A minibinder against a bacterial SRPBCC family protein

A methionine stood out from one strand of the target, a bacterial SRPBCC family protein, offering a long, flexible, nonpolar side chain to pack against. Nearby, a hydrophobic loop ran into a helix lined with aliphatic residues and edged by a lysine. Computation, not experiment, lay behind every structure and every effect on binding described here.

Target sequence: MHRREAFVAKVQKTITIAAPVEKVFAFMLEPSNLPEVWPSMVEVKDVQRQPNGGYNFSWVYKMAGMRIDGASETTEHVLNKRVVTRSTKGIQSRFVWTYQPEGAGTRVTVEVEYTVPVPVLGKIAEAVIVKQNEHEAEILLANLKARMEG

Starting binder, 81 residues: SSEGYSPEEIAQLRKDLLAAAIEYIAAMNAEDKKGMKKYEKKMLKVFKKLDGNPEGEQMILKVFAMSMRADKAFIERKAAQ

Modelled complex:
């Protein structure tokens, strides 16, 4: 950890979904649902419920044709408002999902922080990685909207 | 910037980037700091030429993914020693 400089990259995206917050929140909380809306999340397994109402789970993520195995845990769970997950294996990352009722619908925001290993390669790749993660978040939120509204 | 490069030149640059990444990982595994710096520099030069080209940027992401997997494997191997 302390042997290498690390670079934290952040992406934040928001969407409004015409569905009740309870429905949207419950769908996203369950890790087994992620591959349905998140194409790069090709597999979720080893799902275990945690005392905080969240989960530990393992995943397989596809980046540029390469499979990356990892695992994550829920570190914060506030019913119908907020879920925070962080990786415990694989890509070092932290996801913050927030949910706000908006009329009969829901405003969903995802914030992703991830650590890019430095050396210089990491700094040059940062812009490409941020662009990729912005694209991934946009697709994920659009798929979630379609799934919840359909 | 990828402006002014033909599709064939982009394909060759993608191959050059992959080759440099393989050499960088080999140097990392051998704890060859001079080799690591050499191939980082080579990768950087190619990155700059591929910037803005979708196929070039896909190779940049692939090299990044390769580096993360190799770095994890290296750390795990050293911890087991």
């Amino acid at each position: 950890m302390h042997r290498r400089e690390a670079f934290v990259a952040k992406v934040q995206k928001t969407i409004t979904i015409a569905a009740p917050v309870e429905k949207v929140f419950a769908f996203m909380l369950e890790p087994s649902n992620l591959p349905e809306v998140w194409p790069s999340m090709v597999e979720v397994k080893d799902v275990q419920r945690q005392p905080n109402g969240g989960y530990n789970f393992s995943w397989v993520y596809k980046m540029a044709g390469m499979r990356i195995d990892g695992a994550s845990e829920t570190t914060e769970h506030v019913l119908n408002k907020r879920v925070v997950t962080r990786s415990t294996k694989g890509i070092q990352s932290r996801f913050v999902w927030t949910y706000q009722p908006e009329g009969a619908g829901t405003r969903v925001t995802v914030e992703v922080e991830y650590t890019v290993p430095v050396p210089v390669l990491g700094k040059i790749a940062e812009a490409v990685i941020v662009k990729q993660n912005e694209h991934e978040a946009e697709i994920l939120l659009a798929n979630l909207k379609a799934r919840m509204e359909g | 910037s990828s402006e002014g490069y033909s599709p064939e030149e982009i394909a060759q640059l993608r191959k050059d980037l992959l080759a440099a990444a393989i050499e960088y990982i080999a140097a990392m595994n051998a704890e060859d700091k001079k080799g690591m710096k050499k191939y980082e520099k080579k990768m950087l030069k190619v990155f700059k030429k591929l910037d803005g080209n979708p196929e070039g940027e896909q190779m940049i992401l692939k090299v990044f993914a390769m580096s993360m997997r190799a770095d994890k494997a290296f750390i795990e191997r050293k911890a087991a020693q």

At the start, the binder's second helix rested on target Leu121 and Ile124. Its third helix ran from target Val128 and Lys131 across to target Met63 and the protruding Met66.

In the first round, proline in place of binder Ile60 was predicted to be a severe setback for binding. The isoleucine, in the third helix, had packed against target Ala125 and Val128, and the variant could not be placed reliably on the target. Proline lacks a backbone amide hydrogen, so it probably disturbed the helix as well as the packing.

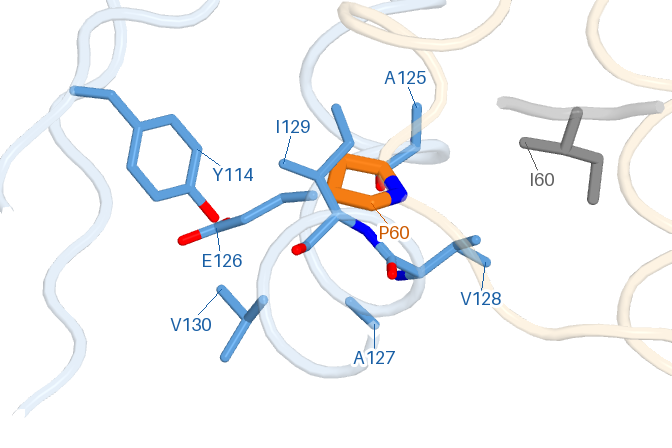
Proline in place of binder Ile60, laid onto the earlier pose near target Ala125 and Val128, with the old side chain gray, the new one orange and target residues blue. Here and below, any dashes link polar atoms that lie close in one sampled model; the discussion ignores those that don't recur across predictions.

The mutant with isoleucine in place of binder Ala65 looked like an improvement in predicted binding and became the running best. Both side chains reached from the third helix to target Met63 and Met66. The larger one presumably filled the space against these pliable methionines more completely.

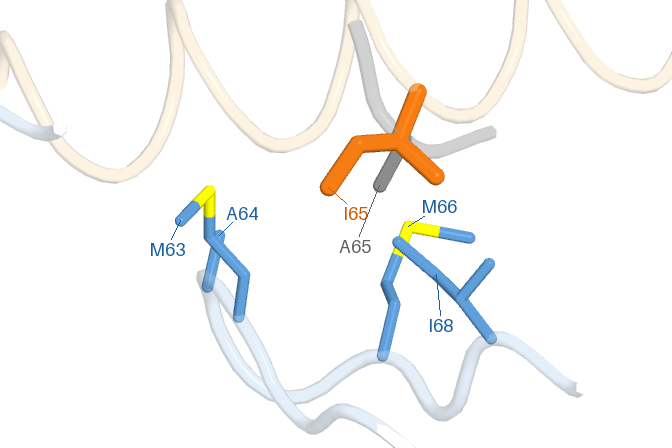
Isoleucine in place of binder Ala65, with target Met63, Met66 and Ile68.

Given valine in place of binder Tyr24 and isoleucine in place of Glu40, the next variant was expected to bind far less well than the running best. The original residues, on the first and second helices, both touched target Val120. Ile40 still did, but the short Val24 had no stable partner. Lost reach may have mattered, though the two mutations were not separated.

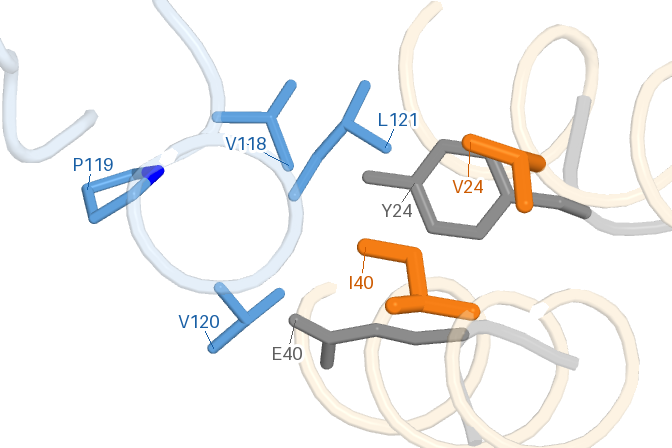
Valine and isoleucine in place of binder Tyr24 and Glu40, by target Val118 to Leu121.

Modelling isoleucine in place of binder Phe47 with leucine in place of Lys62 suggested much poorer binding. The ring had spanned target Leu121, Ile124 and Ala125 from the second helix, whereas isoleucine met only Ile124. Leu62 stayed against target Met66, as the lysine had. The thinner packing at position 47 was one possible cause.

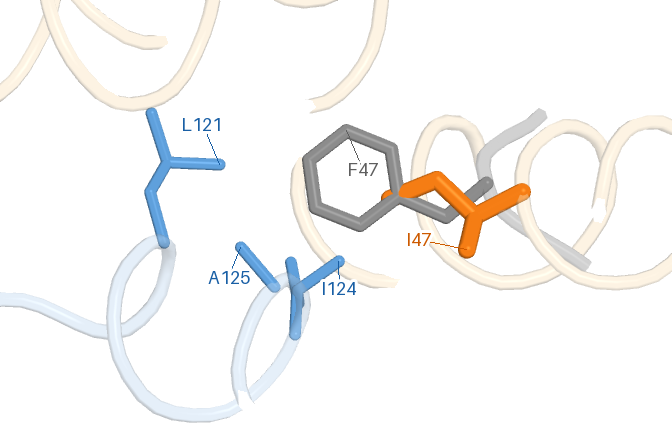
Isoleucine in place of binder Phe47, with target Leu121, Ile124 and Ala125.

When tryptophan in place of binder Glu57 was set against the running best, the predicted advantage lay heavily with the running best. The glutamate had leaned on target Val128 and formed a salt bridge with target Lys131. Tryptophan touched both but could not pair with the charge, which likely explained much of the loss.

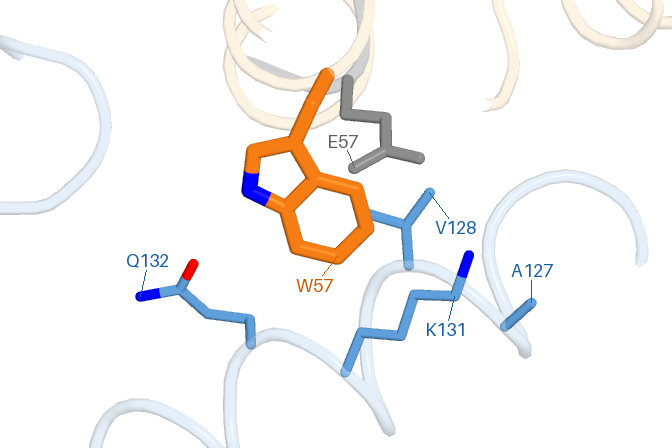
Tryptophan in place of binder Glu57, with target Val128 and Lys131.

With tyrosine in place of binder Leu44, computed binding was reduced. In the running best, this second-helix leucine lay against target Gly122, while the tyrosine met target Ile124 instead. That exchange alone did not explain the decline.

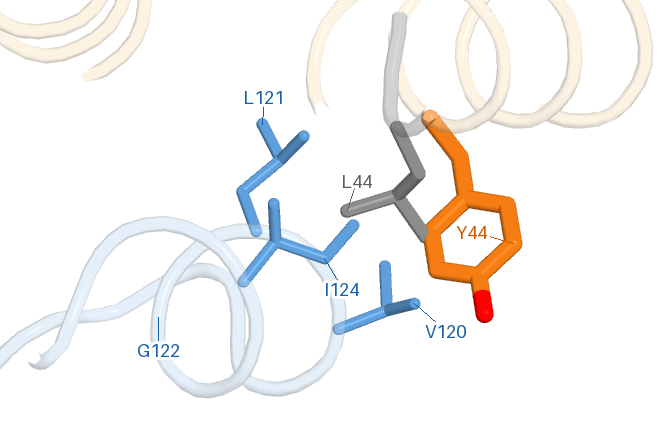
Tyrosine in place of binder Leu44, with target Leu121, Gly122 and Ile124.

Introduced together, tryptophan in place of binder Gln58 and glycine in place of Arg69 were a major predicted setback. Gln58 had only grazed target Ala64 and Gln132, but Arg69 had rested on target Met66 and hydrogen-bonded to the backbone of target Arg67. No dependable bound arrangement emerged. The missing arginine, a helix loosened by glycine or the bulk of tryptophan could each have contributed.

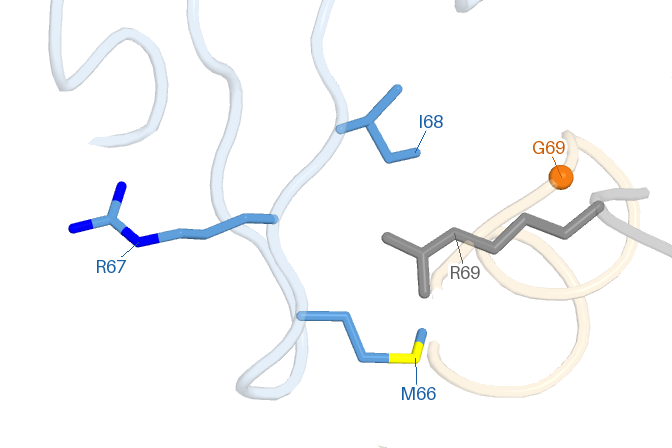
Glycine in place of binder Arg69, with target Met66, Arg67 and Ile68.

The mutant with threonine in place of binder Ile60 looked like a long step backward in the predictions. As with proline, its position on the target was uncertain. Threonine is branched like isoleucine but smaller and polar, probably a poor match for the nonpolar surface of target Ala125 and Val128.

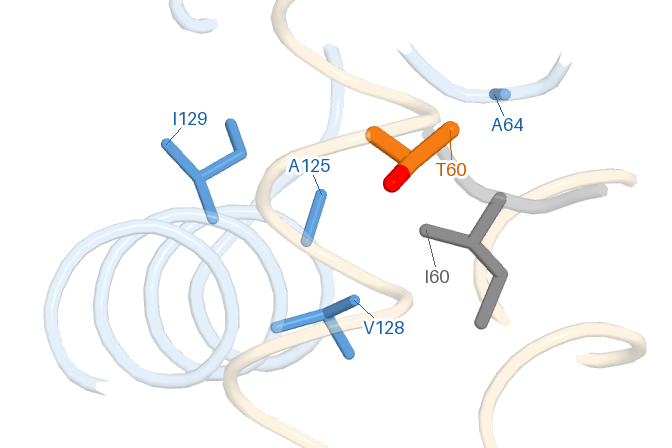
Threonine in place of binder Ile60, laid onto the earlier pose near target Ala125, Val128 and Ile129.

Given alanine in place of both binder Phe47 and Asp51, the variant was expected to surpass the running best, and both mutations were carried forward. Ala47 still met target Leu121 and Ile124, though no longer Ala125, and loop position 51 gave up a faint contact with target Val128. Fewer contacts did not account for a gain. Removing the ring may have let the helices settle, or removing the charge may have helped.

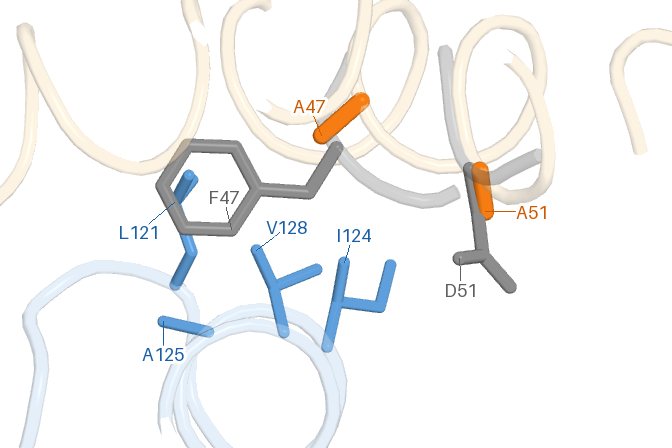
Alanines in place of binder Phe47 and Asp51, with target Leu121, Ile124, Ala125 and Val128.

Modelling aspartate in place of both binder Ala47 and Glu57 pointed to much poorer binding. Asp57 kept the salt bridge to target Lys131, but Asp47 lost target Leu121, and binder Gln58 lost a hydrogen bond to target Gln132. A carboxylate against hydrophobic target Ile124 was a plausible cost, although the shorter reach at position 57 could not be excluded.

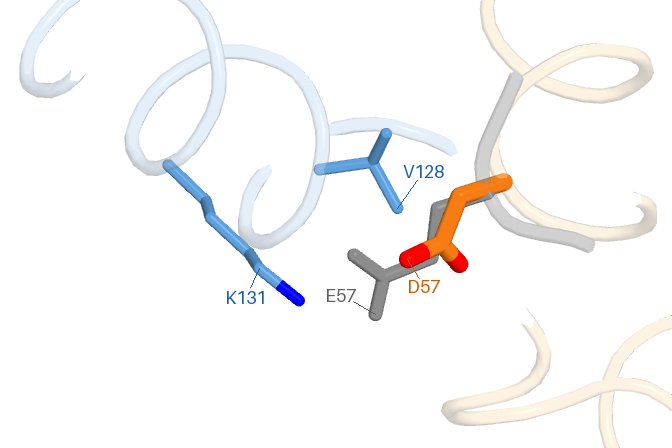
Aspartate in place of binder Glu57, with target Val128 and Lys131.

Between valine in place of binder Ala47 and the running best, predicted binding favored the running best. Like isoleucine and aspartate before it, valine touched target Ile124 but not Leu121, and binder Leu44 also slipped off target Ile124. Branching close to the backbone seemed to fit this helical position poorly.

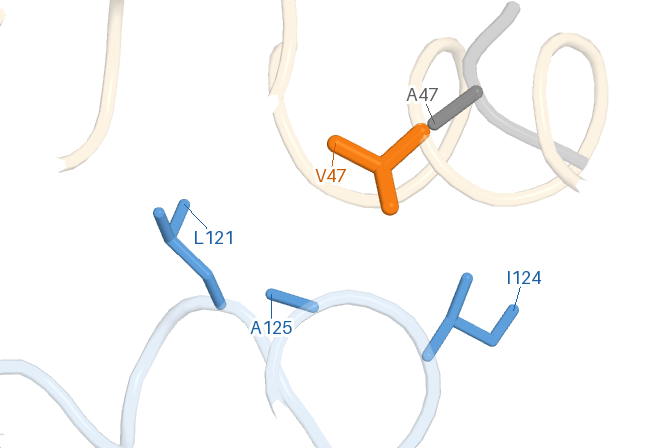
Valine in place of binder Ala47, with target Leu121, Ile124 and Ala125.

With leucine in place of binder Lys62 and alanine in place of Phe64, modelled binding fell. Leu62 kept target Met66 and added target Ala64. The binder's new alanine, however, only brushed target Ala125, where the ring had covered target Val116, Pro119 and Ile129. The lost hydrophobic cover may have outweighed anything the leucine offered.

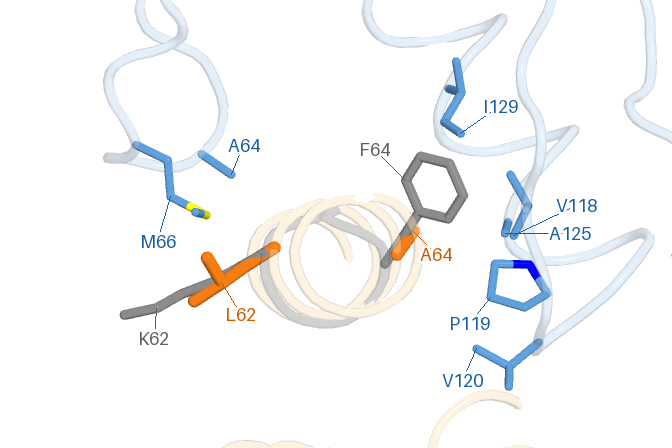
Leucine and alanine in place of binder Lys62 and Phe64, with target Met66, Pro119 and Ile129.

In the next round, glutamine in place of binder Lys62 and methionine in place of Ile65 were a large setback for predicted binding. Gln62 scarcely reached target Met66, perhaps for want of lysine's longer hydrocarbon stem. Met65 kept both target methionines and added target Ile68, but the hydrogen bond from binder Gln58 to target Gln132 disappeared. Neither mutation could be blamed alone.

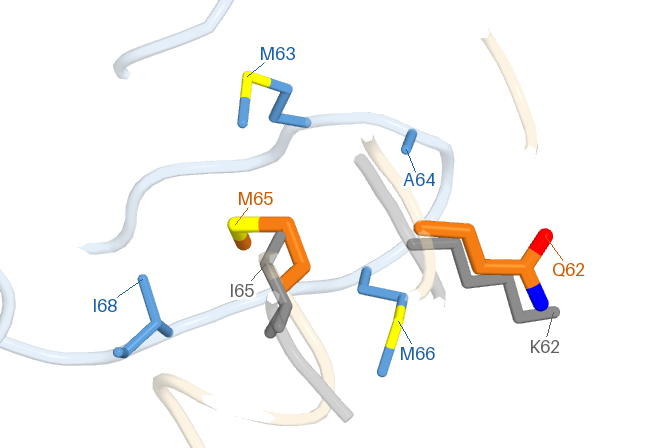
Glutamine and methionine in place of binder Lys62 and Ile65, with target Met63, Met66 and Ile68.

The mutant with phenylalanine in place of binder Ile60 and asparagine in place of Ile75 looked far weaker in the model. Phe60 touched target Ile124 and Ala125 as well as Val128, yet binder Ala47 and Ser67 lost target Leu121 and Val120, respectively. Position 75 gave up only a glancing contact with target His2. The ring may have wedged the surfaces apart, though it was not tried alone.

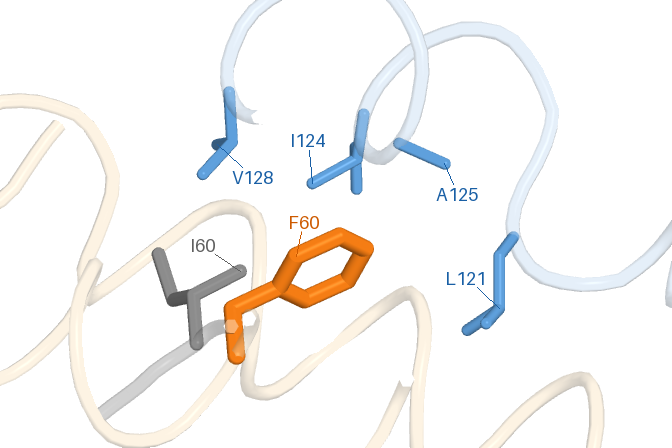
Phenylalanine in place of binder Ile60, with target Ile124, Ala125 and Val128.

Given tyrosine in place of binder Leu44 and threonine in place of Phe64, the variant was expected to bind better than the running best, and replaced it. Tyr44 added target Leu121 to the leucine's contact with target Ile124. Thr64 kept only target Pro119, while binder Met68 gained that proline and binder Ile60 gained target Ala125. The same tyrosine had been unfavorable while both binder phenylalanines were present, so smaller residues at 47 and 64 may have made room for it. The threonine could also have helped in its own right.

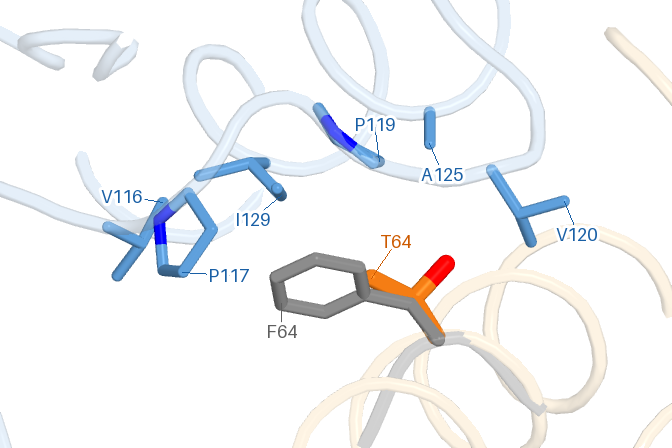
Threonine in place of binder Phe64, with target Val116, Pro119 and Ile129.

Modelling leucine in place of binder Tyr24 with glutamate in place of Met43 suggested essentially unchanged binding, and neither was kept. Position 24 still touched target Val120, and position 43 still touched target Leu121. Leucine and the stem of glutamate apparently supplied enough nonpolar surface, unless opposing effects cancelled.

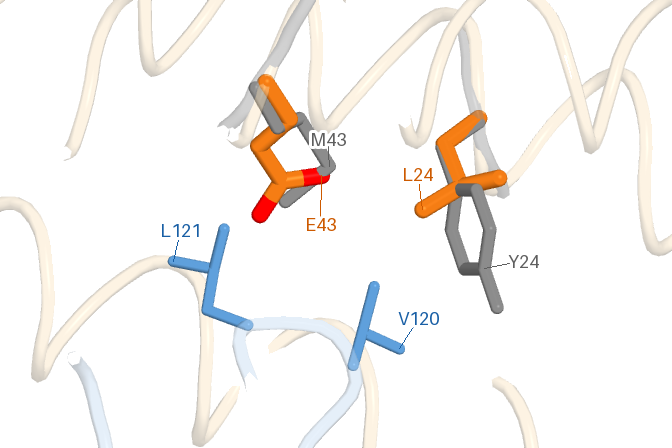
Leucine and glutamate in place of binder Tyr24 and Met43, with target Val120 and Leu121.

The best design overall carried Tyr44, Ala47, Ala51, Thr64 and Ile65. It was predicted to bind far better than the start, with a confidently modelled interface.

Final binder: SSEGYSPEEIAQLRKDLLAAAIEYIAAMNAEDKKGMKKYEKKMYKVAKKLAGNPEGEQMILKVTIMSMRADKAFIERKAAQ

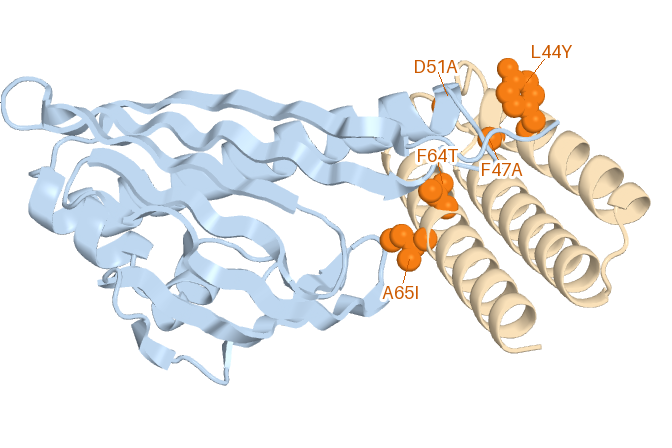
The whole final complex, with the target pale blue, the binder pale orange and the side chains that differ from the start as orange spheres.

Overall, the predictions favored a hydrophobic binder face with carefully sized side chains. On the third helix, that meant Ile60 and Leu61 against target Val128 and its neighbors, Ile65 against target Met63 and Met66, and Met68 by target Pro119. Polar residues framed this face: Glu57 paired with target Lys131, Gln58 bonded to target Gln132, Lys62 lay along target Met66, and Arg69 reached the backbone of target Arg67. Around target Pro119, Leu121 and Ile124, the favored combination was an aromatic Tyr44 with small Ala47 and Thr64.

The predictions disfavored proline or threonine at binder position 60, valine at 47 and tryptophan at the salt bridge. Less directly, paired mutations argued against a charge at 47, a ring at 60 and glycine at 69. Bulk at one position was best judged alongside its neighbors, since extra contacts did not reliably bring better predicted binding.